# Nanobody swaps against a winged-helix response regulator from Chroococcales

Target, a two-component transcriptional regulator (possibly a single domain): MTTRQLFVKNNPIPLTMKEFELLKYLMSHPQKVLSREKILENVWGEGFQGESNVIEVYIRYLRIKIENEDHKRLIHTVRGVGYVLREG

Starting nanobody (VHH): QVQLQESGGGLVQAGGSLRLSCAASGSNVKLNVMGWYRQAPGKLRELVAAIYRDGSINYADSVKGRFTISRDNAKNTVYLQMNSLKAEDTAVYYCNAQLKFGVIRIAYWGQGTQVTVSS

Structure prediction before any mutation:
Amino acid sequence: MTTRQLFVKNNPIPLTMKEFELLKYLMSHPQKVLSREKILENVWGEGFQGESNVIEVYIRYLRIKIENEDHKRLIHTVRGVGYVLREG
Amino acid sequence: QVQLQESGGGLVQAGGSLRLSCAASGSNVKLNVMGWYRQAPGKLRELVAAIYRDGSINYADSVKGRFTISRDNAKNTVYLQMNSLKAEDTAVYYCNAQLKFGVIRIAYWGQGTQVTVSS
Repeated sequence: MTTRQLFVKNNPIPLTMKEFELLKYLMSHPQKVLSREKILENVWGEGFQGESNVIEVYIRYLRIKIENEDHKRLIHTVRGVGYVLREG
Repeated sequence: QVQLQESGGGLVQAGGSLRLSCAASGSNVKLNVMGWYRQAPGKLRELVAAIYRDGSINYADSVKGRFTISRDNAKNTVYLQMNSLKAEDTAVYYCNAQLKFGVIRIAYWGQGTQVTVSS
């Protein structure tokens, strides 16, 4: 079974499976604005029937874990559209 | 989910050759680094070879000239050609892959494949 670990400035940071899936999706498309629909489809699966605000919850979880230690925003909200992973 | 599947390990006589493969699946993920580590019983896991997306390569001194790493980016697969094998090359070989962005990296490890070099 493949194992996985997140490091932020070489410090190991624990994530849940869904947090890894979301972060991996963002990191696979750096500097590209990803729509909420694309994130839902690729992280939660096509035909997801759950609460649509699940993305905002998990984005908040990731921000707490990856941004507070760097003093920089990495995950940026594009209002009305979605999210983008970029520096600056 | 990124999944790493190693193959190509086995038993080989000293002086022989083996070719390891590691395929990364889990959508269209483009990994920044792929490579191989090995661990012999009672020893720490050590780097064998790594290849970066830009094509640069890093080898452990103990395998330089004998091992060659290569990468097929279209298949997300890394290969390790192991020639002139010696008893000290006996170990479990682990595929390693990394996805990086700035100060963030996700490291993935395979289950390992046994390489045994007999005399």

Residues are numbered sequentially along each chain, without an antibody numbering scheme. All structures and binding effects here were predicted by computation, not measured.

The site combined the target's Q5–K9 stretch, a helix carrying F20, L23, K24 and M27, and a patch around P30, L74 and L85. The nanobody's CDR3 and the framework just after it ran alongside target T3, Q5, F7 and K9, pairing backbone to backbone. Each variant was built on the working design, the best at that point.

## 1. I106Y

Binder I106 in CDR3 sat against target F20, L23, K24 and M27. Under I106Y, predicted affinity went down. The tyrosine reached target R4 and L6 and hydrogen-bonded to the F20 backbone, but lost L23, while binder L99 and F101 each gave up a helix contact. The ring was probably too bulky for this spot.

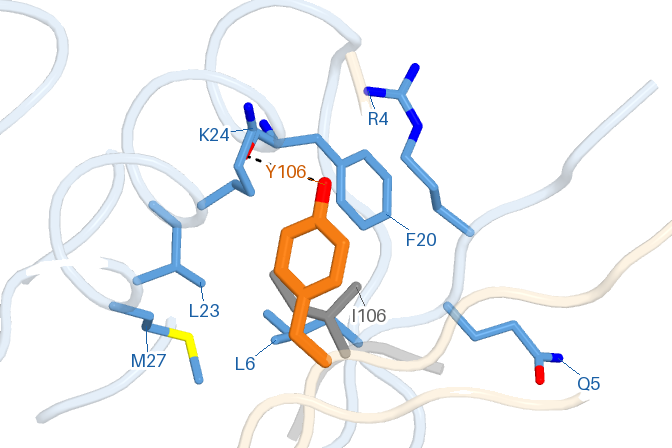
I106Y beside target F20, L23, K24 and M27, with the old side chain gray, the new one orange and target residues blue. Each close-up shows one of several predicted models, with close polar atoms joined by dashes; the text follows the consensus of the predictions, so the two can differ.

## 2. L99Y

Binder L99 in CDR3 rested on target K24 and M27. The modelled binding of L99Y placed it below the working design. Tyrosine hydrogen-bonded to the backbone of target M27 and S28 but left K24, and neighboring CDR3 contacts shifted. The polar gains apparently did not repay the disturbed packing.

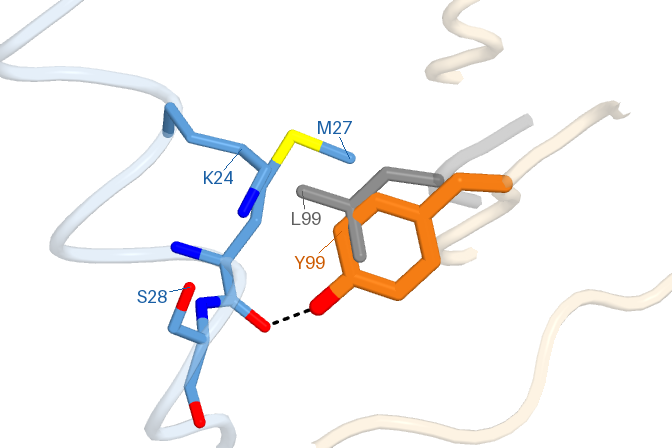
L99Y with target K24, M27 and S28.

## 3. G102A + R105K + A107G

In CDR3, G102 grazed target E87, R105 lay on F7 and paired with its backbone, and A107 paired with Q5. This variant was predicted to be the weaker binder. Both pairings survived and A102 settled against E87, so the contacts did not explain the loss. Glycine at 107 may have loosened the strand, but no swap could be singled out.

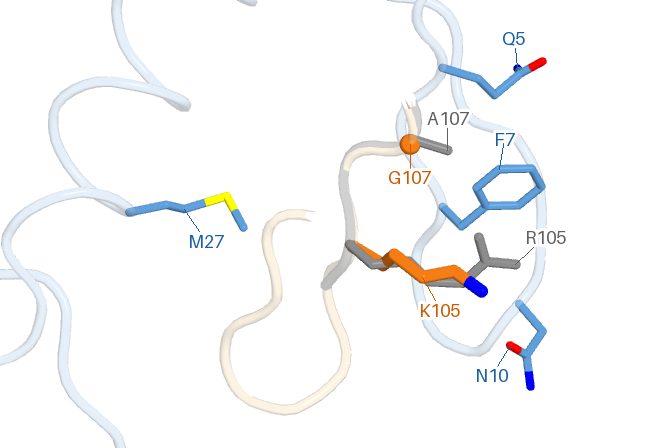
R105K and A107G near target Q5, F7 and N10.

## 4. V103Y

Binder V103 in CDR3 touched target K9 and paired with its backbone. Under V103Y, predicted affinity went up. Tyrosine kept that pairing, extended across target V8, I66, K72 and L74, and hydrogen-bonded to the K72 backbone. The ring likely covered hydrophobic surface beyond valine's reach, with its polar tip finding a partner. This became the working design.

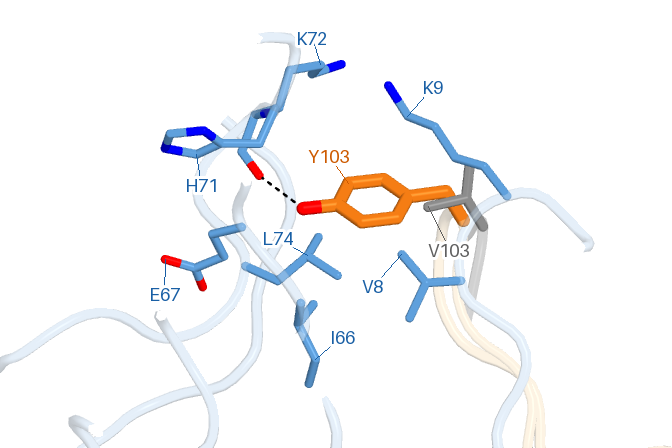
V103Y among target V8, K9, I66, K72 and L74.

## 5. Y108D

Binder Y108, at the end of CDR3, lay against target T2 and R4. Computed binding put Y108D below the working design. Aspartate instead touched target F20 and formed a salt bridge with K24, while binder framework residue L4 lost its hold on target T2. An exposed salt bridge was probably poor compensation for the ring's packing.

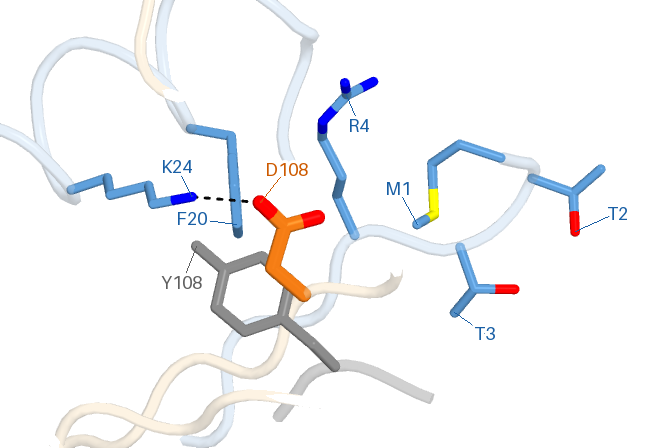
Y108D with target T2, R4, F20 and K24.

## 6. F101Y + R105F

Binder F101 in CDR3 nestled among target P30, Q31, L74, L85, R86 and E87, and R105 lay on F7. The variant was predicted to be neither stronger nor weaker. Y101 kept most of the packing and hydrogen-bonded to Q31 and the E87 backbone, while F105 kept arginine's contacts. The new bonds may merely have replaced bonds to water. Neither swap was retained.

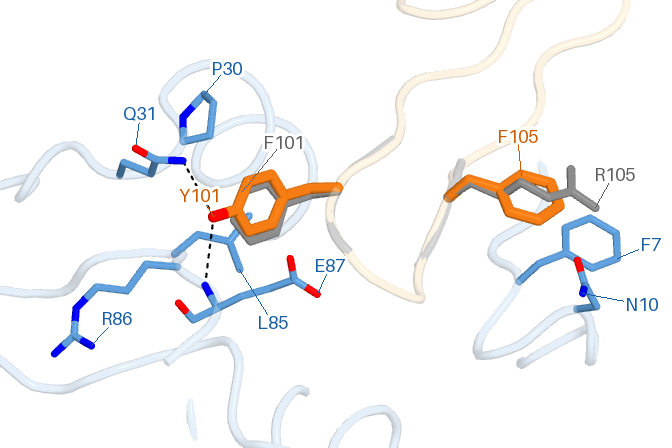
F101Y and R105F near target F7, P30, Q31, L85 and E87.

## 7. R105K

Binder R105 leaned on target F7 and paired with its backbone. Under R105K alone, expected affinity held steady. Lysine made the same contacts, suggesting that arginine's guanidinium group added nothing special. The working design kept arginine.

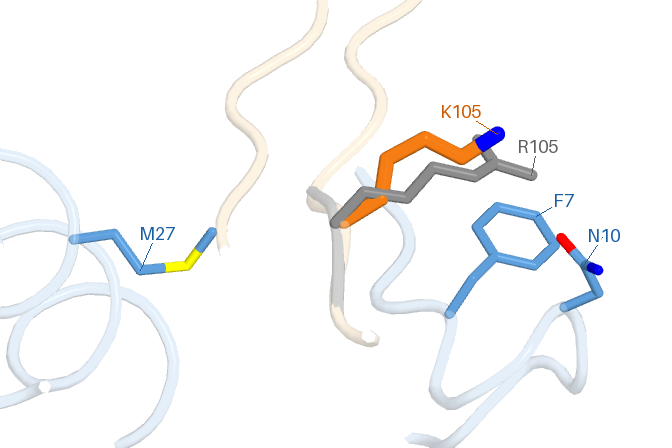
R105K beside target F7 and N10.

## 8. S27Y + F101K

Binder S27 in CDR1 only brushed target K24, while F101 occupied the P30/L74/L85 patch. Predicted binding fell far below the working design. Y27 found no stable partner, and K101 retained only L85. A charged chain replacing a ring on this largely hydrophobic patch was the likelier cause, though the swaps were not separated.

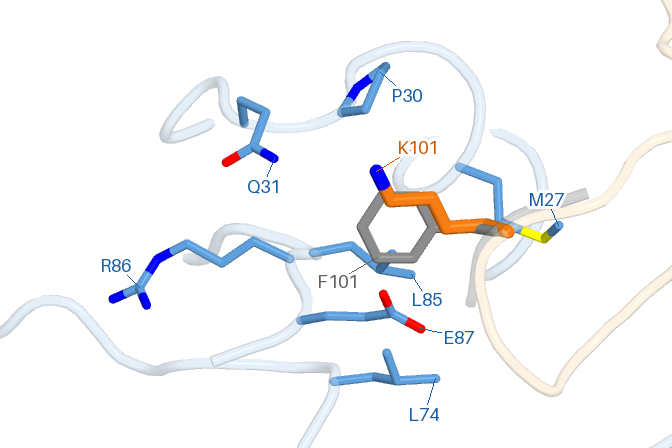
F101K with target P30, L74, L85, R86 and E87.

## 9. I104P + R105Y

Binder I104 in CDR3 fitted among target V8, L23, M27, I66 and L74, next to R105 on F7. This variant was predicted to be much the weaker binder. Y105 kept F7 and hydrogen-bonded to target N10, but P104 held only M27 and L74, and binder Y103 lost its pairing with K9. Proline probably both underfilled the pocket and bent the strand.

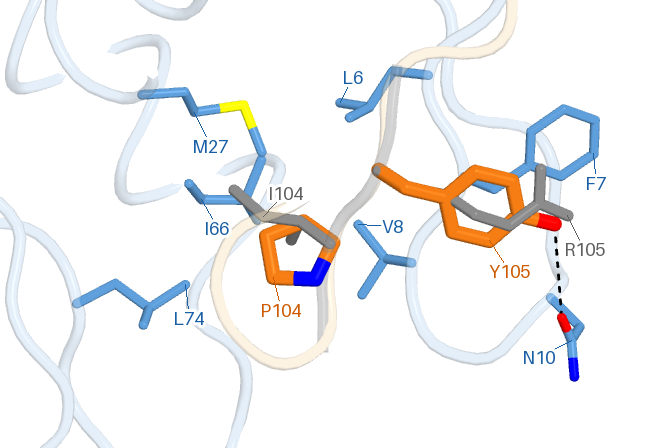
I104P and R105Y with target F7, V8, N10, M27 and L74.

## 10. F101L + I104R + Y108L

Binder F101 covered the P30 patch, I104 filled the hydrophobic pocket, and Y108 rested on target T2 and R4. With these swaps, predicted affinity dropped sharply. The complex could not be modelled reliably, so new contacts were unknown. Burying arginine at 104 was a plausible culprit, but the aromatic rings at 101 and 108 went too.

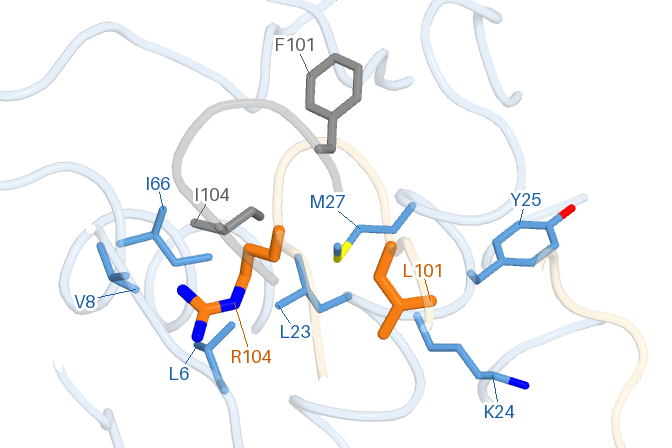
I104R and F101L laid onto the earlier design's pose, near target V8, L23, M27 and I66.

## 11. F101M + Y103T

Binder F101 lay on the P30 patch, and Y103 spanned target V8, K9, I66, K72 and L74. Modelled binding placed the pair below the working design. M101 kept only P30, L85 and R86. T103 held K9 and hydrogen-bonded to E87 but abandoned the rest, and binder I104 lost part of its pocket. Losing both rings likely left too much hydrophobic surface uncovered.

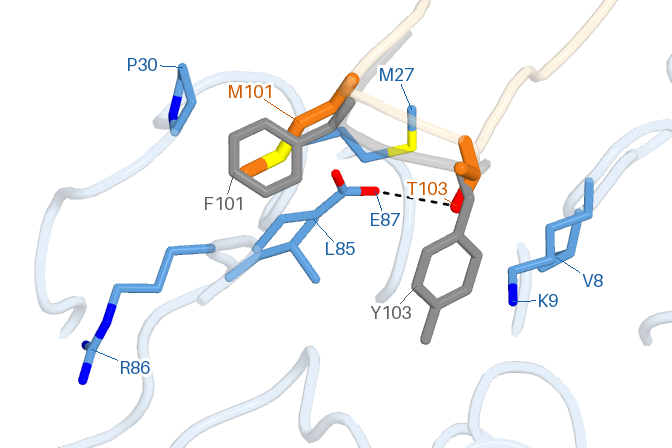
Y103T and F101M with target V8, K9, P30, L85 and E87.

## 12. G26D + I104V

Binder G26 in CDR1 scarcely met target K24, and I104 sat in its pocket. The variant was predicted to bind about as well as the working design. D26 formed a salt bridge with K24, and V104 kept the pocket except for L23. The effects may have been small or may have cancelled. Neither swap was kept.

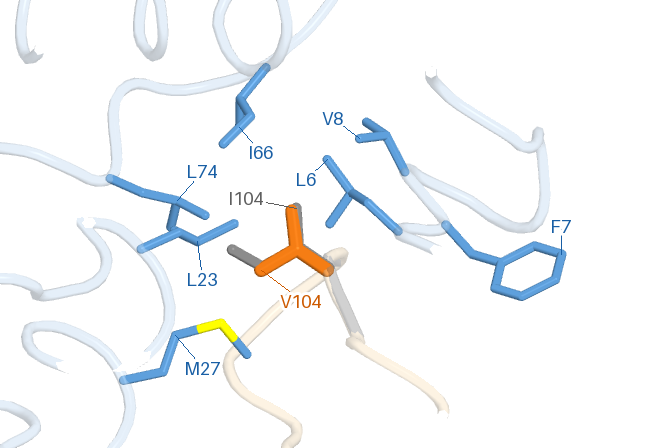
I104V among target V8, L23, M27, I66 and L74.

## 13. R53S

Binder R53 in CDR2 had no lasting contact with the target. Under R53S, predicted affinity was essentially unchanged. Serine made no contact either, consistent with a position outside the interface. Arginine stayed.

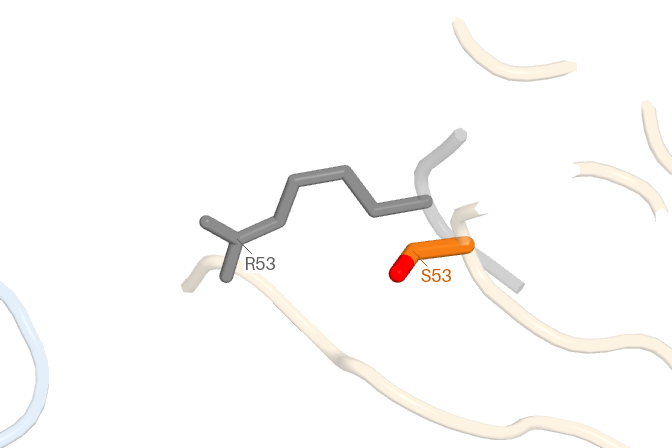
R53S, with no target residue close enough to be drawn.

## 14. L99G + F101A

Binder L99 touched target K24 and M27, and F101 filled the P30 patch. Computed binding ranked this variant below the working design. G99 hardly reached M27, and A101 touched M27 alone. Small gains elsewhere apparently could not replace the lost hydrophobic bulk.

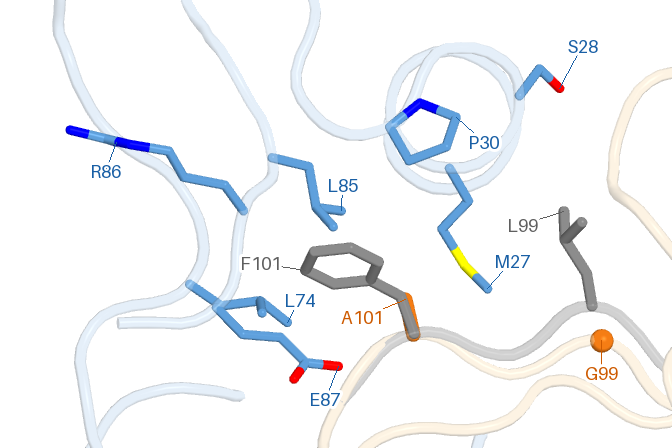
F101A and L99G near target M27, P30, L74 and L85.

## 15. I104L + R105K + A107V

Binder I104 occupied the pocket, R105 lay on target F7, and A107 paired with Q5 while touching F7. This variant was predicted to be the stronger binder. L104 lost L23, K105 and V107 kept their predecessors' contacts, and binder Y103 traded packing on target I66 for a hydrogen bond to its backbone. The contacts offered no clear explanation. R105K alone had been neutral, and valine's preference for strands may have helped, but A107V was not isolated. All three swaps entered the working design.

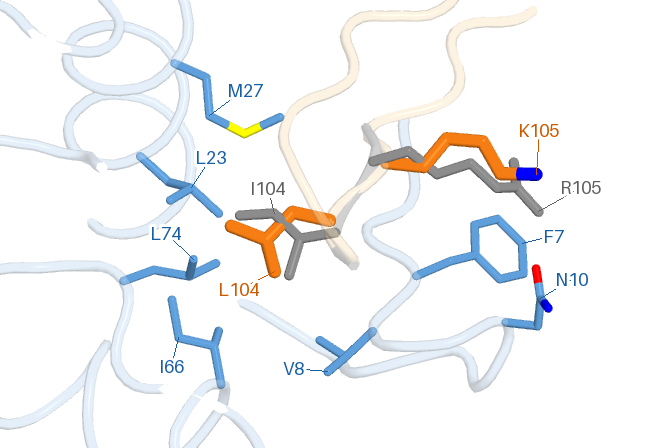
I104L and R105K with target F7, V8, L23, M27 and I66.

## 16. L99Q + L104Y

Binder L99 rested on target K24 and M27, and L104 on V8, M27, I66 and L74. Under these swaps, predicted affinity fell steeply. No trustworthy binding arrangement emerged. Tyrosine may have overfilled the pocket, and glutamine may have suited the helix's nonpolar surface poorly.

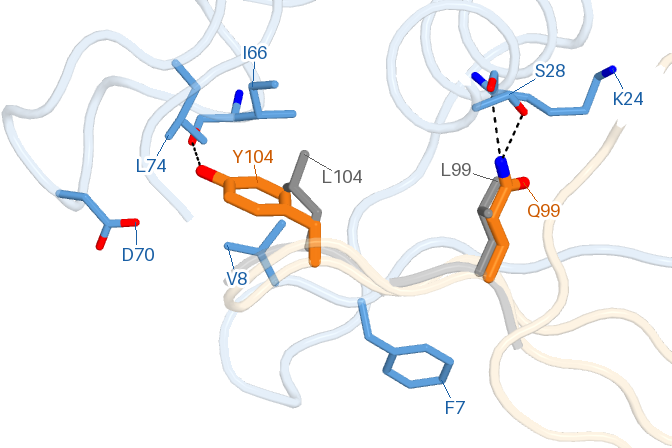
L104Y and L99Q near target V8, K24, S28, I66 and L74.

## 17. L31F + L104I

Binder L31 in CDR1 made no steady contact with the target, and L104 sat in the pocket. Predicted binding placed this variant above the working design. The restored isoleucine regained target L23, while F31 stayed off the interface. Binder V29 also picked up target K24, and the backbone of binder V2 hydrogen-bonded to target R4. Better pocket filling or an indirect effect on CDR1 could each account for the gain. Both swaps were kept.

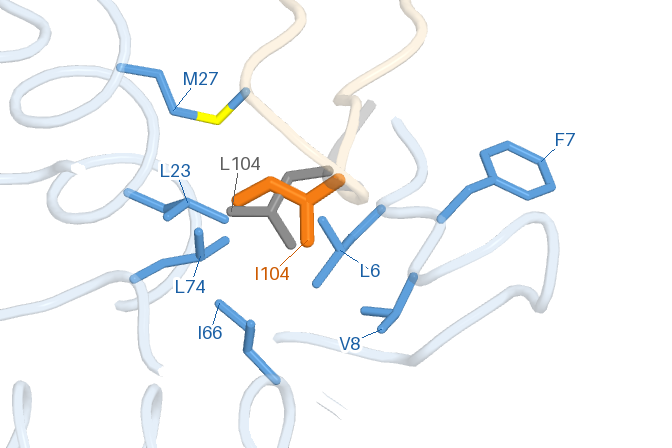
L104I among target V8, L23, M27, I66 and L74.

## The resulting design

The best design overall was variant 17: QVQLQESGGGLVQAGGSLRLSCAASGSNVKFNVMGWYRQAPGKLRELVAAIYRDGSINYADSVKGRFTISRDNAKNTVYLQMNSLKAEDTAVYYCNAQLKFGYIKIVYWGQGTQVTVSS

It differed from the start by L31F + V103Y + R105K + A107V. It was predicted to bind far better, with a confidently modelled interface. Of these swaps, only V103Y had shown a benefit on its own.

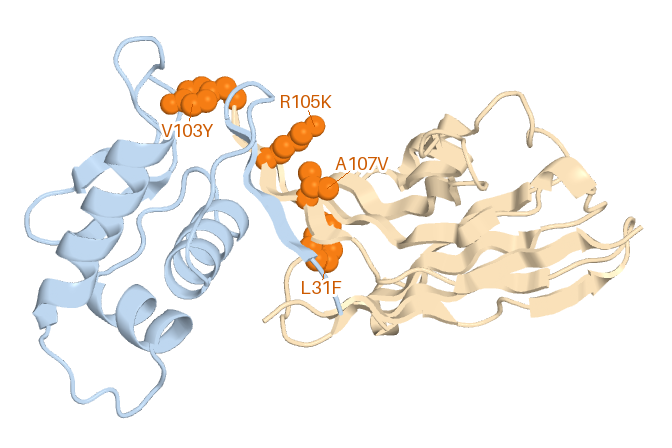
The final complex, with the target pale blue, the binder pale orange and side chains differing from the start as orange spheres.

## What this target wants

The predictions favored a CDR3 strand paired with target Q5, F7 and K9, continued by binder W109 against T3. Along it, they favored an aromatic ring at binder 101 for the P30/L74/L85 patch and tyrosine at 103 reaching toward target I66 and K72. Position 104 suited a branched aliphatic residue, with isoleucine reaching L23. Binder L99 and I106 were best left on the helix, and Y108 on target T2 and R4. Position 105 appeared tolerant, and valine at 107 was promising but never tested alone.

The predictions disfavored tyrosine at 99 or 106 and aspartate at 108. Variants with a nonaromatic residue at 101, or with proline, arginine or tyrosine at 104, also lost predicted affinity, though always alongside other swaps. New hydrogen bonds and salt bridges generally did not make up for lost hydrophobic packing.